Side-chain preferences of a nanobody against a TlpA family reductase

A leucine projecting from a helix, with hydrophobic neighbours close by and charged residues beyond them, marked the site studied here. The target was a TlpA family protein disulfide reductase from Saprospiraceae, possibly a single domain of it, and the binder was a nanobody (VHH) of 112 residues. All structures, and all effects judged at their interfaces, were computed rather than measured.

Target sequence: MSAKSYPWYLIGGIFAFLVIRYFYFQNPLVFGATAPLFCKERTDGRIICLDSAVDHYVLLDFWGSWCGPCRSANQIYALMYDRYQNASFKEAKGIRFISVALEKNRNNALLAIRQDGLHWPDQIIQEEMLDSELAKLYNIKRLPASFLIGPGGRIILSDPDIKELDDYLAHNLLKN

Starting nanobody: EVQLVESGGGLVQAGGSLRLSCVASGITISNSAMAWYRQPPGNERDWVATIWYDLSKYADSVKGRFTVSRDNAKNTLYLQMNSLEPEDTATYYCWDIFNKIWGQGTLVTVSS

Numbering runs sequentially along each chain and follows no antibody scheme. In the starting model that leucine, target Leu79, lay against the nanobody's CDR2 loop, while framework Trp47 met target Gln75 and CDR3 reached target Ile162 and Lys163. Each mutant was compared with the parent sequence, the best design at that point.

(1) K57T shortened a CDR2 lysine that had rested on target Ala78 and Leu79 and hydrogen-bonded to Gln75 and the backbone of Asp116. The predicted stability of the complex was essentially unchanged, and the edit was not kept. Thr57 touched only Leu79, suggesting that the lysine's hydrogen bonds brought little net benefit, as is common where water competes for them.

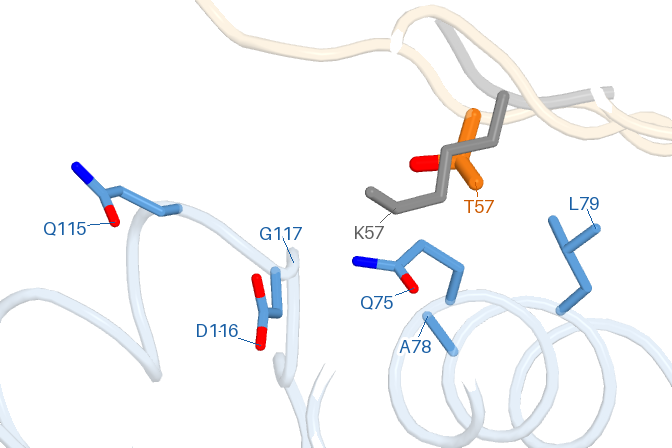
K57T beside target Gln75, Ala78, Leu79 and Asp116, with the old side chain in gray, the new one in orange and target residues in blue. The close-ups each come from a single predicted structure, whose polar contacts are dashed; a bond that most other predictions lack is treated as absent in the text.

(2) K57D+F98L reversed the charge of that lysine and replaced the CDR3 phenylalanine that lay against target Ile162 and Lys163. The pair was predicted to destabilize the complex severely and was discarded. The mutant could not be placed reliably on the target, so its contacts were unknown. Repulsion from target Asp116 and loss of the aromatic ring were both plausible causes, but they could not be separated.

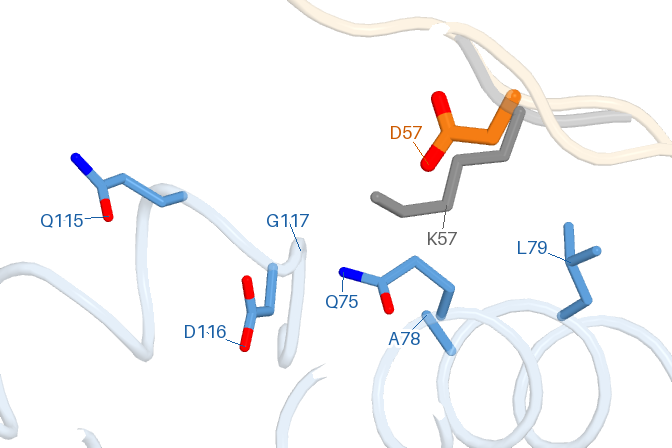
K57D with target Gln75, Leu79, Gln115 and Asp116.

(3) Y53V+L55M altered two CDR2 residues: Tyr53 had leaned on target Arg83 and hydrogen-bonded to Asp166, and Leu55 had contacted Leu79 and Arg83. A large destabilization was predicted, and the parent sequence stood. No dependable binding geometry emerged. Valine lacks the reach and the hydroxyl of tyrosine, which may have mattered, although the more flexible methionine could also have contributed.

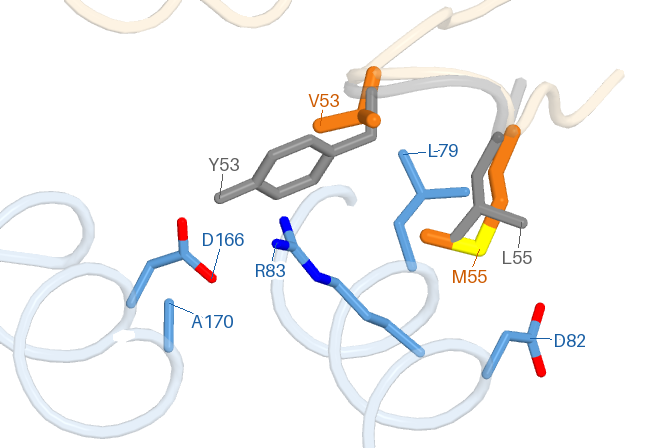
Y53V+L55M with target Leu79, Asp82, Arg83 and Asp166.

(4) L55I+S56E changed the leucine lying across target Leu79 and Arg83, along with a neighbouring serine that only grazed Leu79. This mutant was predicted to destabilize the complex and was set aside. Ile55 met Asp82 and Arg83 but not Leu79, and Glu56 found no lasting partner. Binder Lys57 traded its hydrogen bond to Gln75 for a salt bridge with Asp82, while binder Trp47 and Thr50 lost Gln75 and Leu79, respectively. The loop had apparently shifted, at a cost the salt bridge did not repay.

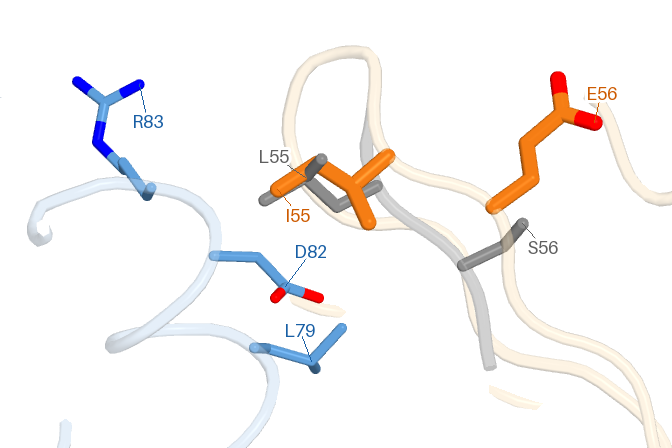
L55I+S56E with target Leu79, Asp82 and Arg83.

(5) W52L+K57T combined the earlier lysine edit with replacement of a CDR2 tryptophan that had spanned target Ile76, Leu79, Met80, Arg83 and Asp166. Together they were predicted to stabilize the complex greatly, and the mutant became the parent sequence. Leu52 settled on Leu79 and Met80, Thr57 touched Leu79, and binder Thr50 now reached Ile76. Because K57T alone had been neutral, the gain probably came from W52L, by itself or in concert with the threonine. A compact aliphatic side chain may have fitted this hydrophobic patch better than the bulky indole, despite touching less of the target.

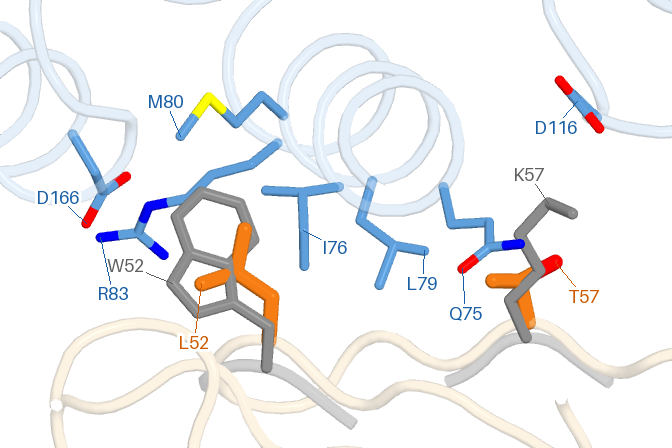
W52L+K57T with target Gln75, Ile76, Leu79, Met80, Arg83 and Asp166.

(6) Y53R put a positive charge in place of the tyrosine that lay against target Arg83 and Asp166 and hydrogen-bonded to the latter. The prediction was a strongly destabilized complex, so the tyrosine stayed. Arg53 formed a salt bridge with Asp166 but also pressed against the like-charged Arg83. Elsewhere in the binder, Thr50 lost Ile76, Leu52 lost Met80 and Phe98 lost Asp166. Repulsion and loosened packing seemed to outweigh the new ion pair.

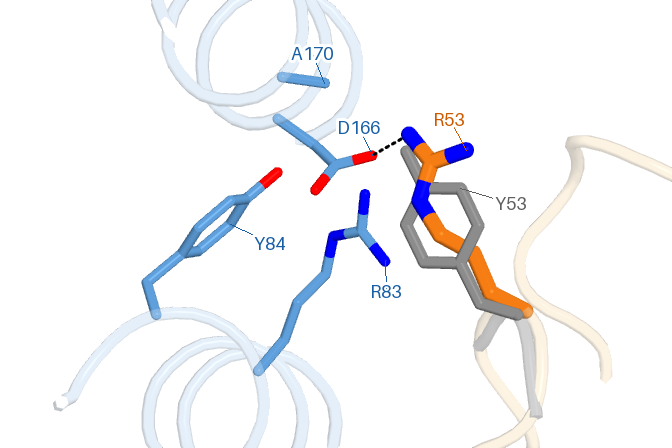
Y53R with target Arg83, Tyr84, Asp166 and Ala170.

(7) T57L+F98W enlarged the threonine on target Leu79 and the phenylalanine on Ile162, Lys163 and Asp166. The complex was predicted to be about as stable as before, and neither edit was adopted. Leu57 added a contact with Gln75, Trp98 kept the phenylalanine's partners, and binder Thr50 slipped off Ile76. Both positions appeared to accept a larger side chain, unless opposing effects had cancelled.

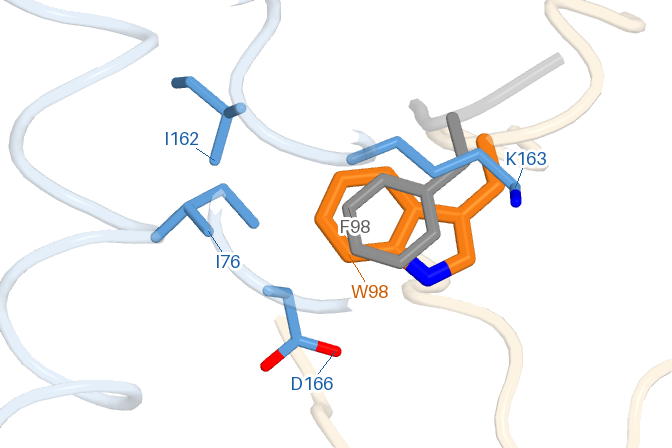
F98W with target Ile76, Ile162, Lys163 and Asp166.

(8) N99Y replaced a CDR3 asparagine that had no persistent contact with the target. It was predicted neither to stabilize nor to destabilize the complex appreciably, and the parent sequence was retained. Tyr99 lay against target Lys163, and binder Ala33 gained contact with Ile76. Packing on a flexible lysine at the rim of the site was presumably worth little.

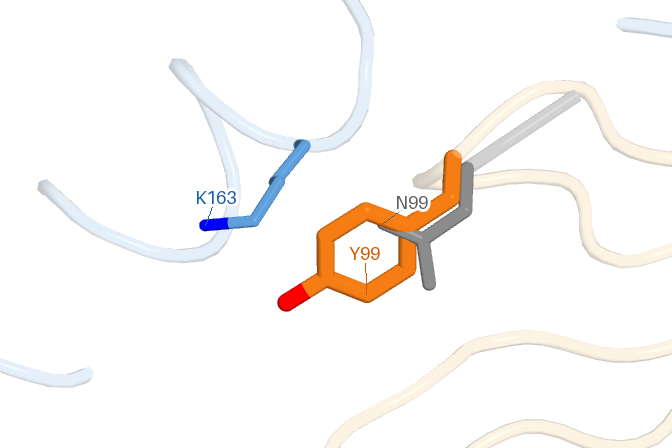
N99Y with target Lys163.

(9) I51L exchanged a CDR2 isoleucine, in only glancing contact with target Leu79, for its isomer. Predicted stability stayed level, and the isoleucine remained. Leu51 was equally peripheral, consistent with a conservative edit that left the binding surface much as it was.

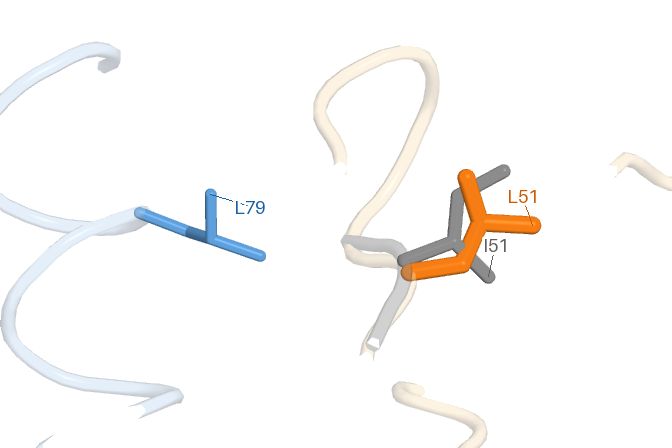
I51L with target Leu79.

(10) A33F introduced a large ring at a CDR1 alanine that just brushed target Ile76. This single edit was predicted to destabilize the complex greatly and was rejected. The modelling gave no trustworthy arrangement of the two proteins. A likely explanation was that the space beside Ile76 could hold a methyl group but not a benzyl group.

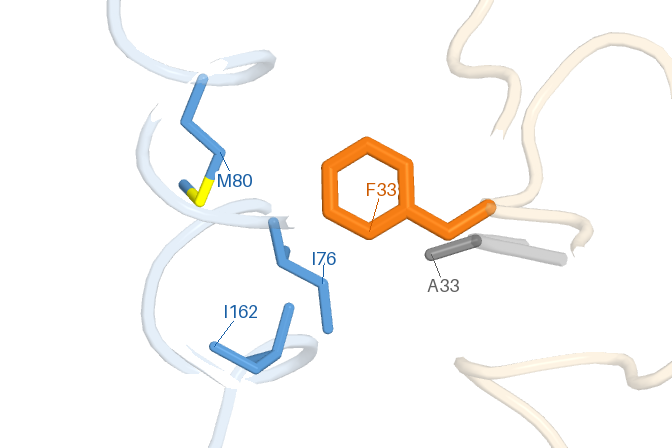
A33F with target Ile76, Met80 and Ile162.

(11) F98D substituted a short acidic side chain for the ring covering target Ile162, Lys163 and Asp166. Severe destabilization was predicted, and Phe98 was kept. The mutant's position on the target was too uncertain for contacts to be assigned. Aspartate would have removed the nonpolar cover from Ile162 and brought negative charge near Asp166, penalties that the nearby Lys163 apparently could not offset.

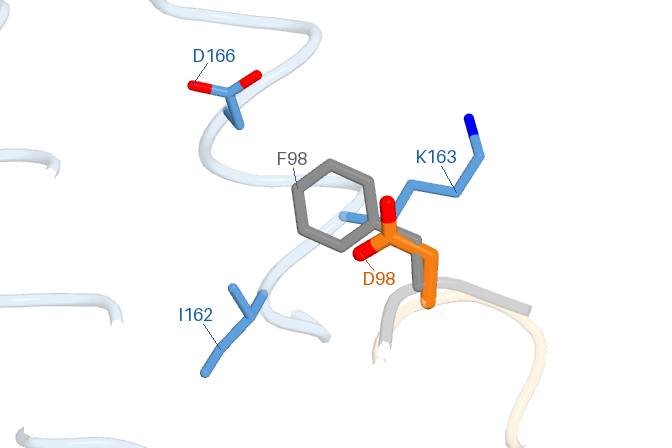
F98D, superimposed on the parent's pose, with target Ile162, Lys163 and Asp166.

(12) I97G removed a CDR3 side chain that had rested on target Ile76. The edit was predicted to stabilize the complex and was carried into the parent sequence. Gly97 scarcely reached Ile76, and binder Thr50 also lost it, but binder Ala33 and Trp95 closed onto that residue, with Trp95 meeting Ser72 as well. Less bulk, or a freer backbone, may have let these neighbours seat more closely on the helix.

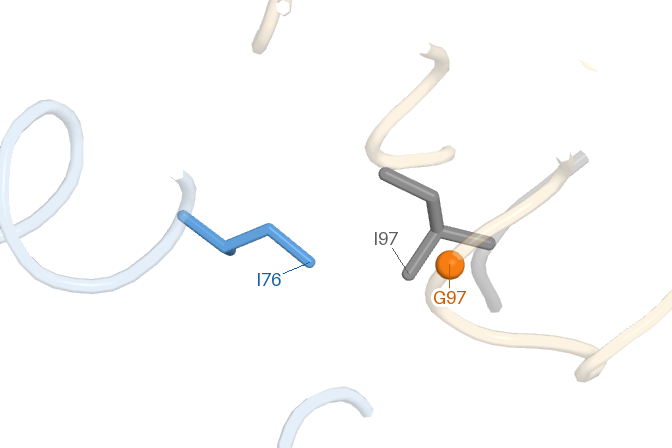
I97G with target Ile76.

(13) I51R+L52N made two CDR2 residues polar, the isoleucine at the fringe of target Leu79 and the leucine on Leu79 and Met80. The complex was predicted to be heavily destabilized, and both edits were dropped. No credible binding mode was found. An amide would be a poor match for that hydrophobic patch, but the arginine might equally have disturbed the loop.

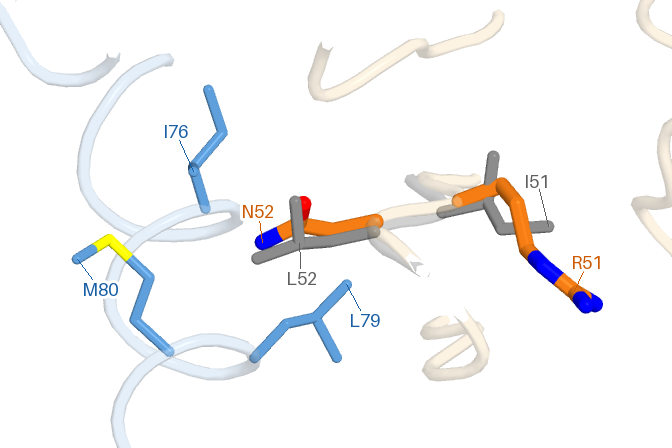
I51R+L52N, superimposed on the parent's pose, with target Ile76, Leu79 and Met80.

(14) S56F placed an aromatic ring at the CDR2 serine that skimmed target Leu79. No appreciable change in stability was predicted, leaving the parent sequence as it was. Phe56 engaged Leu79 no more than the serine had, probably because this position pointed away from the interface.

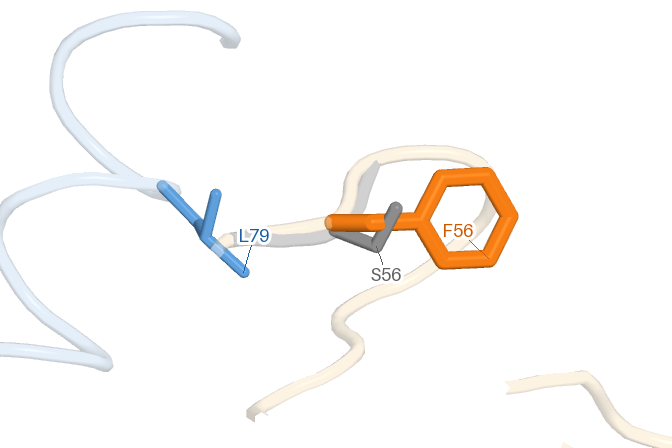
S56F with target Leu79.

(15) N31T+S56T changed the same serine and a CDR1 asparagine that lacked a regular target partner. The predicted effect was neutral, and the pair was not taken forward. Thr31 made no sustained contact and Thr56 remained marginal to Leu79. A salt bridge appeared between binder Asp60 and target Arg114, but it brought no evident benefit, and the contacts at the edited positions did not explain it.

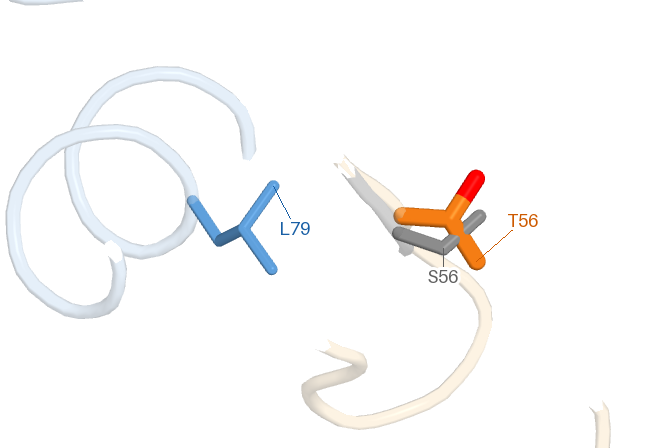
S56T with target Leu79.

The best design overall was mutant 12, which carried W52L+K57T+I97G. Its interface was modelled with confidence, and its complex was predicted to be far more stable than that of the starting nanobody.

Final nanobody: EVQLVESGGGLVQAGGSLRLSCVASGITISNSAMAWYRQPPGNERDWVATILYDLSTYADSVKGRFTVSRDNAKNTLYLQMNSLEPEDTATYYCWDGFNKIWGQGTLVTVSS

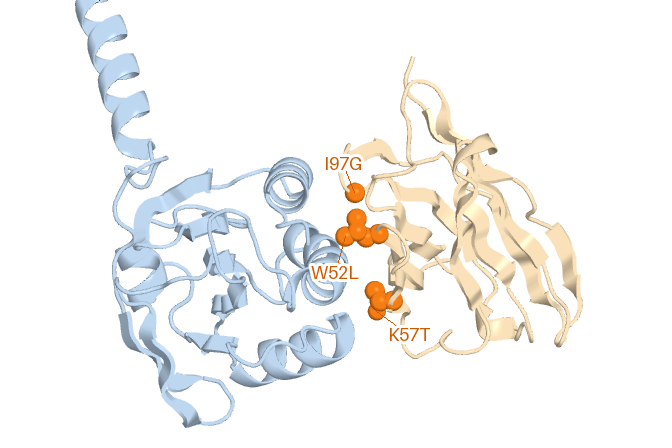
The whole final complex, with the target in pale blue, the binder in pale orange and the side chains that differ from the start as orange spheres.

Taken together, the predictions favored a binder that fitted closely around target Ile76, Leu79 and Met80. Binder Leu52 covered Leu79 and Met80, with Thr50, Leu55 and Thr57 also gathered at Leu79. Small residues were preferred at binder positions 33 and 97, apparently letting Ala33 and Trp95 close on Ile76. The framework added Trp47 against target Gln75 and a hydrogen bond from Tyr37 to Ser72. At the charged edge, the favored side chains were uncharged and aromatic: binder Tyr53 against Arg83 and Asp166, and Phe98, or perhaps tryptophan, over Ile162, Lys163 and Asp166.

Single edits at binder positions 51, 56, 57 and 99 made little predicted difference, and a new contact or salt bridge was no guarantee of improvement. The predictions weighed most clearly against a bulky ring at position 33, a positive charge at 53 and an acid at 98. On the less direct evidence of paired edits, they also disfavored an oversized or polar side chain at 52, where a compact hydrophobic residue served best.